# Designing a minibinder against a Streptomyces Uma2 family endonuclease

The target is a Uma2 family endonuclease from Streptomyces, possibly a single domain of it.

Target sequence: MSPTPRGKHVGTIRRLRRQLESRLPSGTAAYEVTSVGMPDDPDDYATPDLVLLPDEWDEGDAWLADPADAVLAGEAISQSEKARDIGQKDGWYAVAGVAALLVIDPRHGTWAPYARPESGSYQERSGGKFGEDVPLPEPPALVVATDSFPRYGTGAVG

Starting minibinder: SNPEDYERRPVEFRSEEEFRAFIKEQAARGADPEELEFIRNMFEYLTKGKPGVIVTIYAWVPKQ

This is the structural model for those sequences.
Amino acid sequence: MSPTPRGKHVGTIRRLRRQLESRLPSGTAAYEVTSVGMPDDPDDYATPDLVLLPDEWDEGDAWLADPADAVLAGEAISQSEKARDIGQKDGWYAVAGVAALLVIDPRHGTWAPYARPESGSYQERSGGKFGEDVPLPEPPALVVATDSFPRYGTGAVG
Amino acid sequence: SNPEDYERRPVEFRSEEEFRAFIKEQAARGADPEELEFIRNMFEYLTKGKPGVIVTIYAWVPKQ
């Protein structure tokens, strides 16, 4: 289990979710800390910080969401967890077939969307800095502003 | 250097060869070394050494 997330980590996810929820197409909702399974392997799953799933997900009894139903998974790199794992996570999501992955890195103030999972790898990847809008794949016109995202170690008290 | 001499735009790389040519060209044109380092770090992060992915980096480069 990962350590308890810090305020800036949960604040990043809160800001991401708020923007997405105001613009999601009908029938799609944002869920936090919701597990997505690898096809045909219930012991292999990931728990993204945020995932976009059909509205009906919250009416069922399953604990693993179907990756084919996941429109976007969102991961914010935590200050304590970054040494481990994000380079392996994009591979996992691509193999599972999650349509898009957005990685947000408050350590460096960067963002990176990944799209087109084919043959276990995202074929299109982008990156930029906080203060700029994130270009997301479908649904169309979904834009995430990052100018308010917090950064680790920014000297905010100074 | 004058900030108005730079523009921010997406730069797409379809191969490591394109990336290396771009970096060499921008260095010769006097691009900000810290921006080139950001671009290099982002390229390596996004590709993870895997060939064949299409990478777009939003970066500040000298105006044409």
């Amino acid at each position: 289990m990962s350590p308890t997330p810090r305020g800036k980590h949960v604040g990043t996810i809160r800001r991401l979710r708020r923007q997405l929820e105001s613009r999601l197409p009908s029938g799609t909702a944002a869920y936090e800390v919701t597990s997505v399974g690898m096809p045909d392997d219930p012991d292999d799953y990931a728990t993204p910080d945020l995932v976009l799933l059909p509205d009906e997900w919250d009416e069922g009894d399953a604990w693993l969401a179907d990756p084919a139903d996941a429109v976007l998974a969102g991961e914010a790199i935590s200050q304590s967890e970054k040494a481990r794992d994000i380079g392996q996570k994009d591979g996992w999501y691509a193999v599972a077939g999650v349509a898009a992955l957005l990685v947000i890195d408050p350590r460096h103030g960067t963002w990176a969307p990944y799209a087109r999972p084919e043959s276990g790898s995202y074929q299109e990847r982008s990156g930029g800095k906080f203060g700029e809008d994130v270009p997301l794949p479908e649904p169309p016109a979904l834009v995430v502003a990052t100018d308010s995202f917090p950064r680790y170690g920014t000297g905010a008290v100074g | 250097s004058n900030p108005e001499d730079y523009e921010r735009r997406p730069v797409e790389f379809r191969s490591e060869e394109e990336f290396r040519a771009f970096i060499k060209e921008q260095a010769a044109r006097g691009a900000d070394p810290e921006e080139l380092e950001f671009i290099r770090n982002m390229f390596e992060y996004l590709t993870k050494g895997k060939p064949g992915v299409i990478v777009t980096i939003y970066a500040w480069v000298p105006k044409q």

All structures and outcomes here come from computational prediction rather than experiment.

## 1. M42P

Q: What happens when proline replaces M42 in the binder's second helix?

A: M42P is predicted to weaken binding severely. The methionine rests against target T110 and G127, while the proline variant cannot be placed on the target with confidence. Proline lacks both methionine's reach and the backbone NH that a helix uses for hydrogen bonding, so it may cost packing and helix shape together. The starting design remains the current lead.

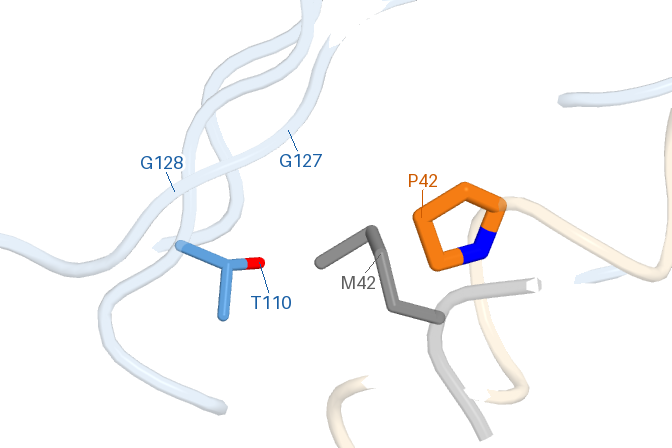
M42P beside target T110, G127 and G128, with the old side chain in gray, the new one in orange and target residues in blue. Throughout, dashed lines are the polar contacts of just the one model drawn; the text counts only contacts that most of the models share.

## 2. Y45P

Q: How does proline fare a turn further along, at binder position 45?

A: Y45P is predicted to be harmful and is set aside. The tyrosine lies against target I86, but proline makes no consistent contact. Nearby, binder L46 trades packing on target R125 for Y114, and binder K48 loses its hydrogen bond to Y114. These shifts suggest a disturbed helix as well as a missing ring.

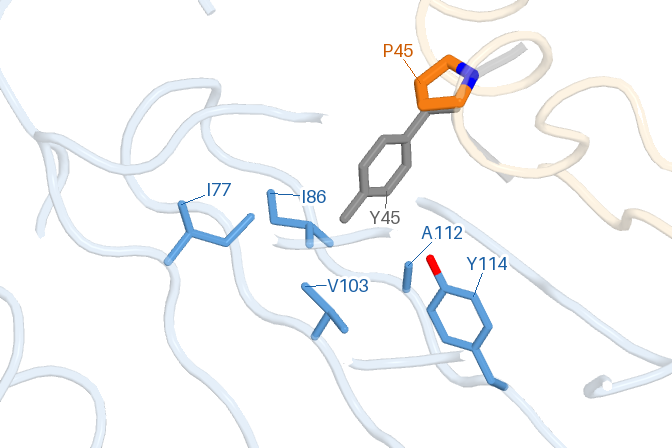
Y45P with target I77, I86, V103, A112 and Y114.

## 3. L46S

Q: What does a small, polar serine do in place of the binder's helical L46?

A: L46S brings a large drop in predicted binding, so leucine stays. Serine keeps the hydrogen bond between the binder backbone and target R125, but leucine's packing on R125 and S126 disappears. So does the bond from binder K48 to target Y114. The backbone bond alone seems insufficient without a nonpolar side chain covering this part of the target strand.

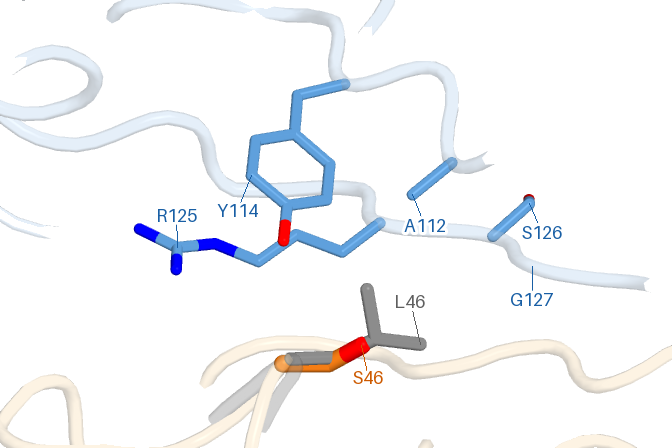
L46S with target A112, Y114, R125, S126 and G127.

## 4. M42N

Q: How does asparagine compare with methionine at binder position 42?

A: M42N is predicted to weaken binding, and the current lead is unchanged. Methionine's packing on target T110 and G127 gives way to a faint brush with G127 and G128. Glycines leave the target surface open, and a long, flexible, nonpolar side chain probably covers it better than either a short amide or a proline.

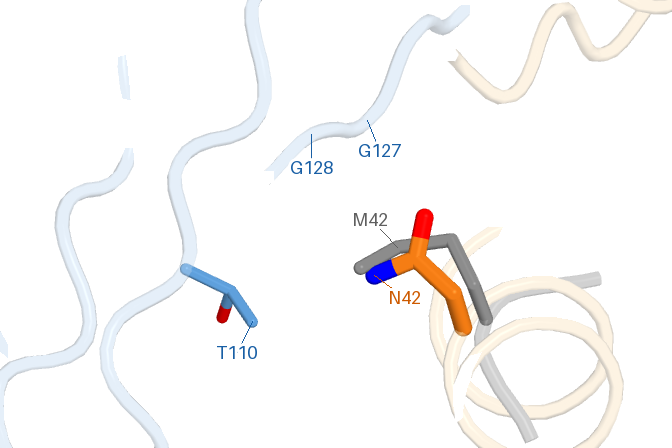
M42N with target T110, G127 and G128.

## 5. V53L

Q: What comes of swapping valine for leucine in the loop before the binder's second strand?

A: V53L is predicted to strengthen binding and becomes the current lead. Valine only grazes target S121, Y122, Q123 and R125, whereas leucine settles against Q123 and R125. Binder I54 also gains packing on target E124, although binder K48 loses its hydrogen bond to target Y114. Glutamine and arginine have nonpolar stems beneath their polar tips, and leucine's extra reach plausibly lets it use them.

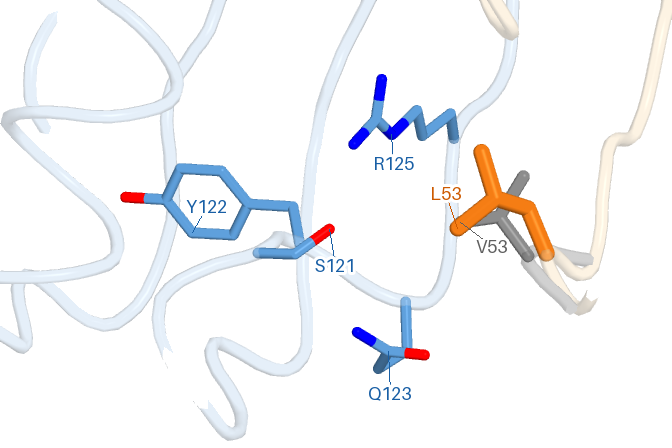
V53L with target S121, Y122, Q123 and R125.

## 6. L46F

Q: What is the effect of an aromatic ring at binder position 46?

A: The prediction for L46F is weaker binding, so it is not kept. Phenylalanine retains the backbone bond to target R125 and the packing on R125 and S126, and it also reaches A112, Y114 and G127. The wider contact does not explain the loss. One possibility is that the rigid ring fits less comfortably between helix and target than leucine does.

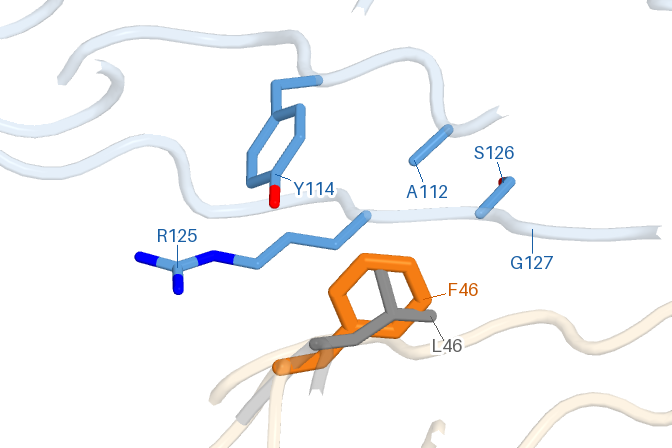
L46F with target A112, Y114, R125, S126 and G127.

## 7. Y45W

Q: How does tryptophan perform at binder position 45?

A: Y45W is predicted to be harmless, with no clear gain. In the current lead, tyrosine only skims target I77, I86, V103, A112 and Y114. Tryptophan packs against I77, I86 and V103, and binder L46 picks up target Y114. This hydrophobic patch appears to have room for a larger ring without rewarding it, and tyrosine stays.

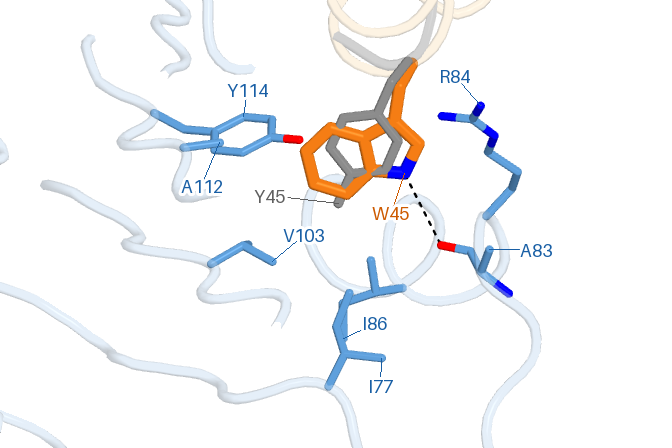
Y45W with nearby target residues, including I77, I86, V103 and Y114.

## 8. L53I

Q: Does it matter where the side chain branches at binder position 53?

A: L53I leaves predicted binding about the same. Isoleucine keeps the packing on target R125 but not Q123, and binder I54 loses its contact with target E124. Elsewhere, binder R8 gains a hydrogen bond to the backbone of target D133. A nonpolar side chain of this size seems to serve with either branching pattern. The current lead keeps leucine.

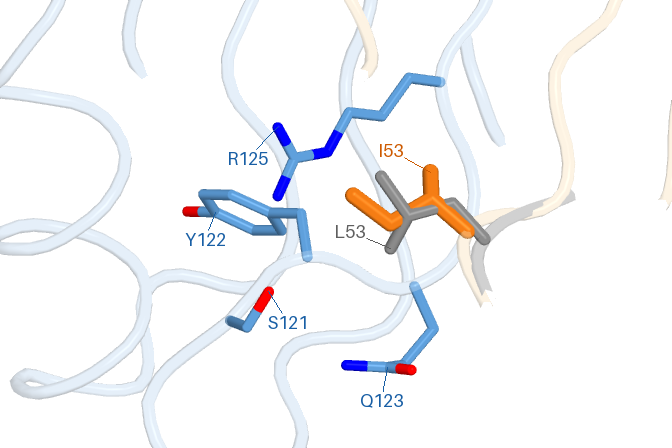
L53I with target S121, Y122, Q123 and R125.

## 9. R8Y

Q: What happens when tyrosine replaces R8 in the binder's first strand?

A: R8Y is predicted to be helpful and joins V53L in the current lead. Arginine packs on target E132 and forms a salt bridge with it, while tyrosine keeps only the packing. Further away, binder Y45 gains a hydrogen bond to target D105, and binder L46 packs on target Y114.

Exposed salt bridges often contribute little because water competes for both charges. Tyrosine also suits strands, so it may help the binder seat itself better, though that is an inference.

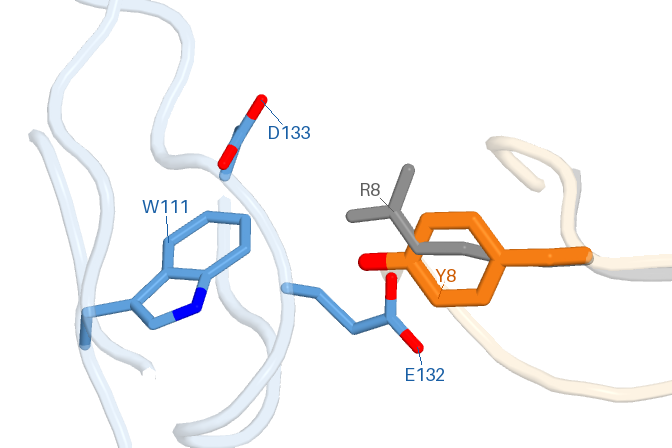
R8Y with target W111, E132 and D133.

## 10. V55M

Q: How does methionine do at position 55, in the binder's second strand?

A: V55M is predicted to weaken binding and is dropped. Both side chains make only glancing contact with target R125, but the variant loses the bond from binder Y45 to target D105 and the packing of binder I54 on target E124. Direct contact at position 55 offers no explanation. Valine's preference for strands, or its fit within the binder, may be what matters.

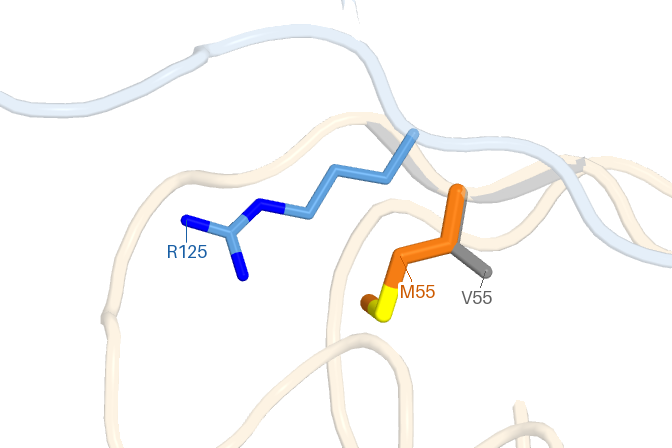
V55M beside target R125.

## 11. L53K

Q: What does a positive charge do at binder position 53?

A: L53K is predicted to be harmful, so leucine is retained. Lysine still packs on target R125, but it loses Q123 and brings a like charge close to the arginine. Binder Y45 and I54 also lose their contacts with target D105 and E124, respectively. Since isoleucine gives up Q123 and the E124 contact without a clear penalty, repulsion is the likelier cause.

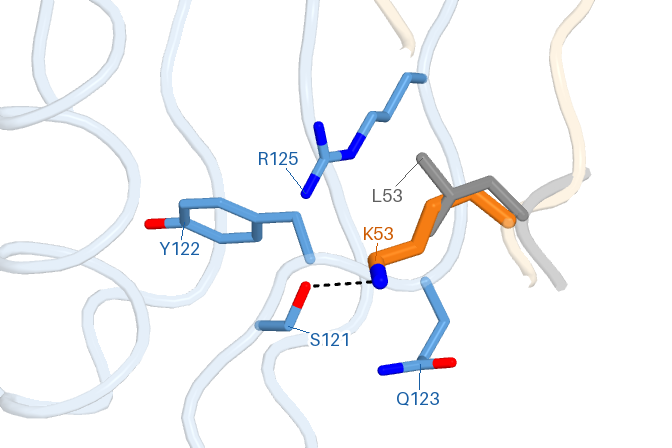
L53K with target S121, Y122, Q123 and R125.

## 12. T56N

Q: What follows from putting asparagine at position 56 of the binder's second strand?

A: Predicted binding is essentially unchanged by T56N. Both residues form backbone hydrogen bonds with the backbones of target R125 and G127, and asparagine adds packing on S126. This position seems to work mainly through strand pairing, which either residue can support. Threonine stays in the current lead.

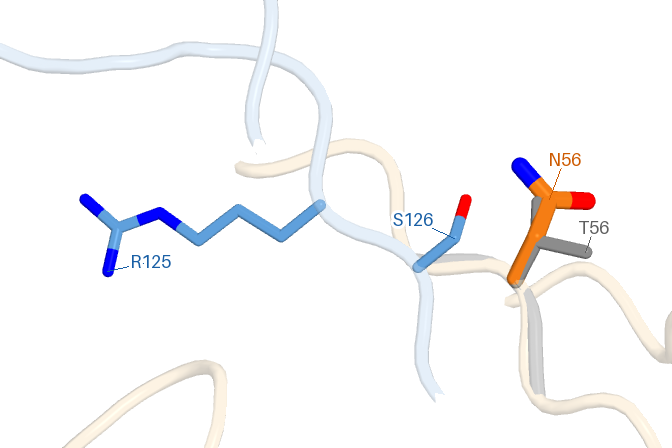
T56N with target R125 and S126.

## 13. I54P

Q: How does proline behave in the same strand, at binder position 54?

A: I54P is predicted to weaken binding and is not carried forward. Isoleucine pairs its backbone with target Q123 and R125 and packs on E124, whereas proline hardly meets Q123 and R125. Binder L53 loses target Q123, and binder Y45 loses its bond to target D105. New packing by binder Y45 on target I86 and binder V55 on target R125 does not compensate. Proline's missing backbone NH probably breaks the pairing at this end of the strand.

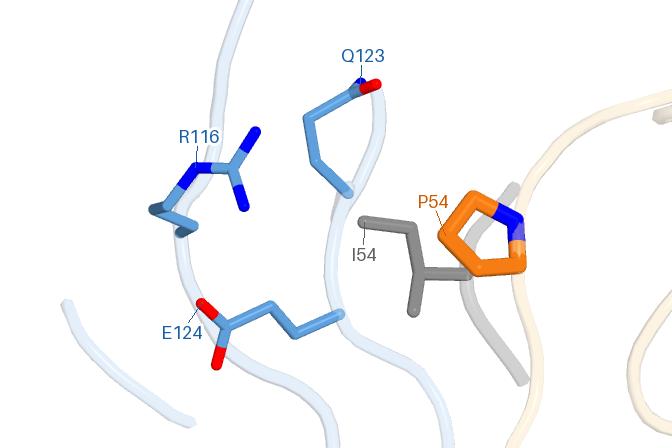
I54P with target R116, Q123 and E124.

## 14. F38L

Q: How does leucine compare with phenylalanine at position 38 of the binder's second helix?

A: F38L lowers predicted binding, and phenylalanine stays. The ring lies against target G128 and K129, but leucine only brushes K129. Binder Y45 and L46 also lose their respective contacts with target D105 and Y114. A broad, flat ring is likely better at covering exposed glycine backbone and a lysine stem.

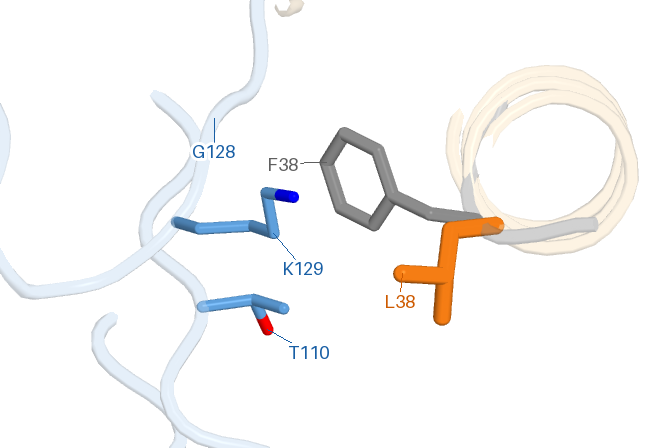
F38L with target T110, G128 and K129.

## 15. L46Y

Q: What does tyrosine do at binder position 46?

A: L46Y is predicted to be very harmful and is discarded. Tyrosine keeps leucine's contacts with target Y114, R125 and S126, adds packing on A112 and G127, and hydrogen-bonds to the S126 backbone. Meanwhile, binder M42 loses target G127, and binder Y45 loses its bond to target D105. The ring may crowd its neighbours out of position. Together with the serine and phenylalanine variants, this suggests a site suited to a medium-sized nonpolar residue.

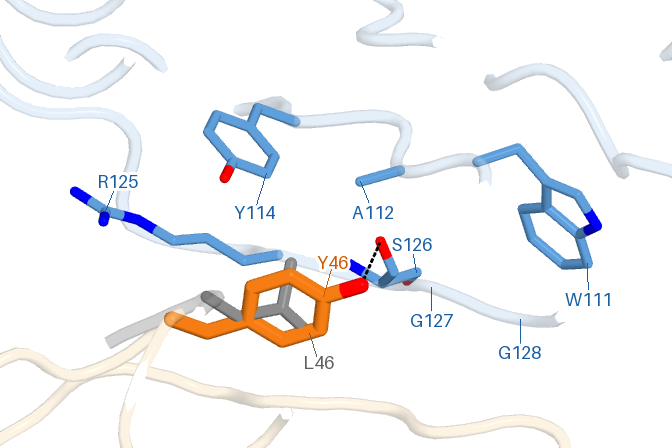
L46Y with nearby target residues, including A112, Y114, R125, S126 and G127.

## 16. Y58N

Q: What happens when asparagine replaces Y58 in the binder's second strand?

A: Y58N is predicted to weaken binding, so tyrosine is kept. The backbone pairing with target G127 survives, but packing on W111 and P135 is exchanged for packing and a hydrogen bond with E132. Binder Y8 also bonds to target E132, and binder F38 shifts from target G128 to T110. Binder Y45 and L46 lose target D105 and Y114, respectively. The new polar contacts apparently cannot replace an aromatic ring nestled against tryptophan and proline.

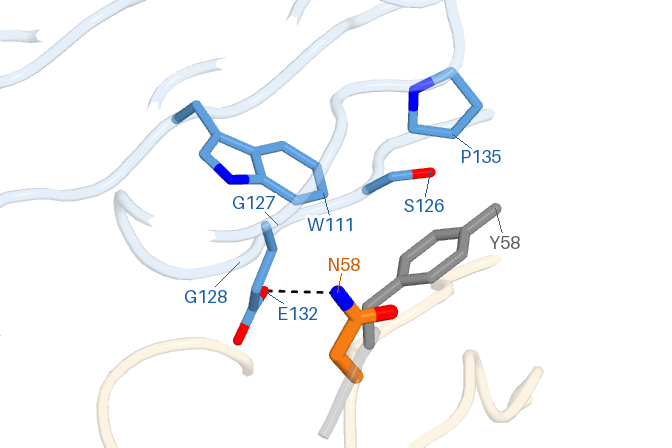
Y58N with nearby target residues, including W111, G127, E132 and P135.

## What this target wants from a binder

The best design overall is R8Y+V53L, which has a confidently modelled interface and is predicted to bind far better than the starting design.

Final sequence: SNPEDYEYRPVEFRSEEEFRAFIKEQAARGADPEELEFIRNMFEYLTKGKPGLIVTIYAWVPKQ

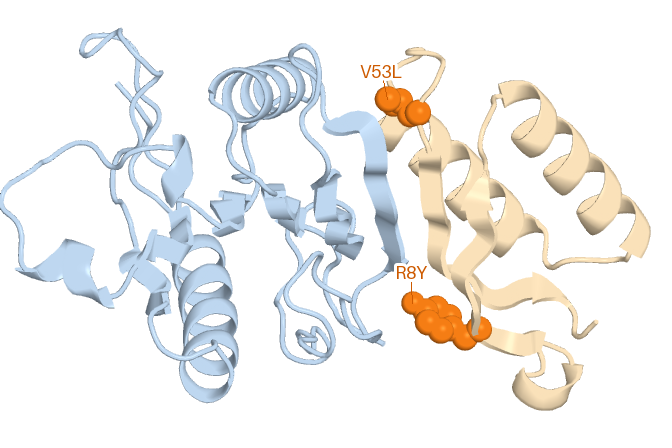
The whole final complex, with the target in pale blue, the binder in pale orange and the mutated side chains Y8 and L53 as orange spheres.

The predictions favor a binder strand whose backbone pairs with target Q123, R125 and G127, through binder positions 54, 56 and 58. Position 56 accepts threonine or asparagine, while valine is preferred to methionine at 55. At the ends of this strand, they favor leucine or isoleucine at 53, against target R125, and an aromatic ring at 58, against target W111 and P135. On the binder's first strand, tyrosine at 8 does better than arginine beside target E132.

Along the binder's second helix, the predictions favor a flat ring at 38, long nonpolar methionine at 42, tyrosine or tryptophan at 45, and leucine at 46. Binder E35 also forms a salt bridge with target K129, though no variant tests its value.

They disfavor proline in the contacting helix or paired strand, short polar residues at binder positions 42, 46 and 58, aromatic rings at 46, and a positive charge at 53. Extra contacts alone do not reliably improve predicted binding, so each side chain needs to suit its site in size, shape and charge.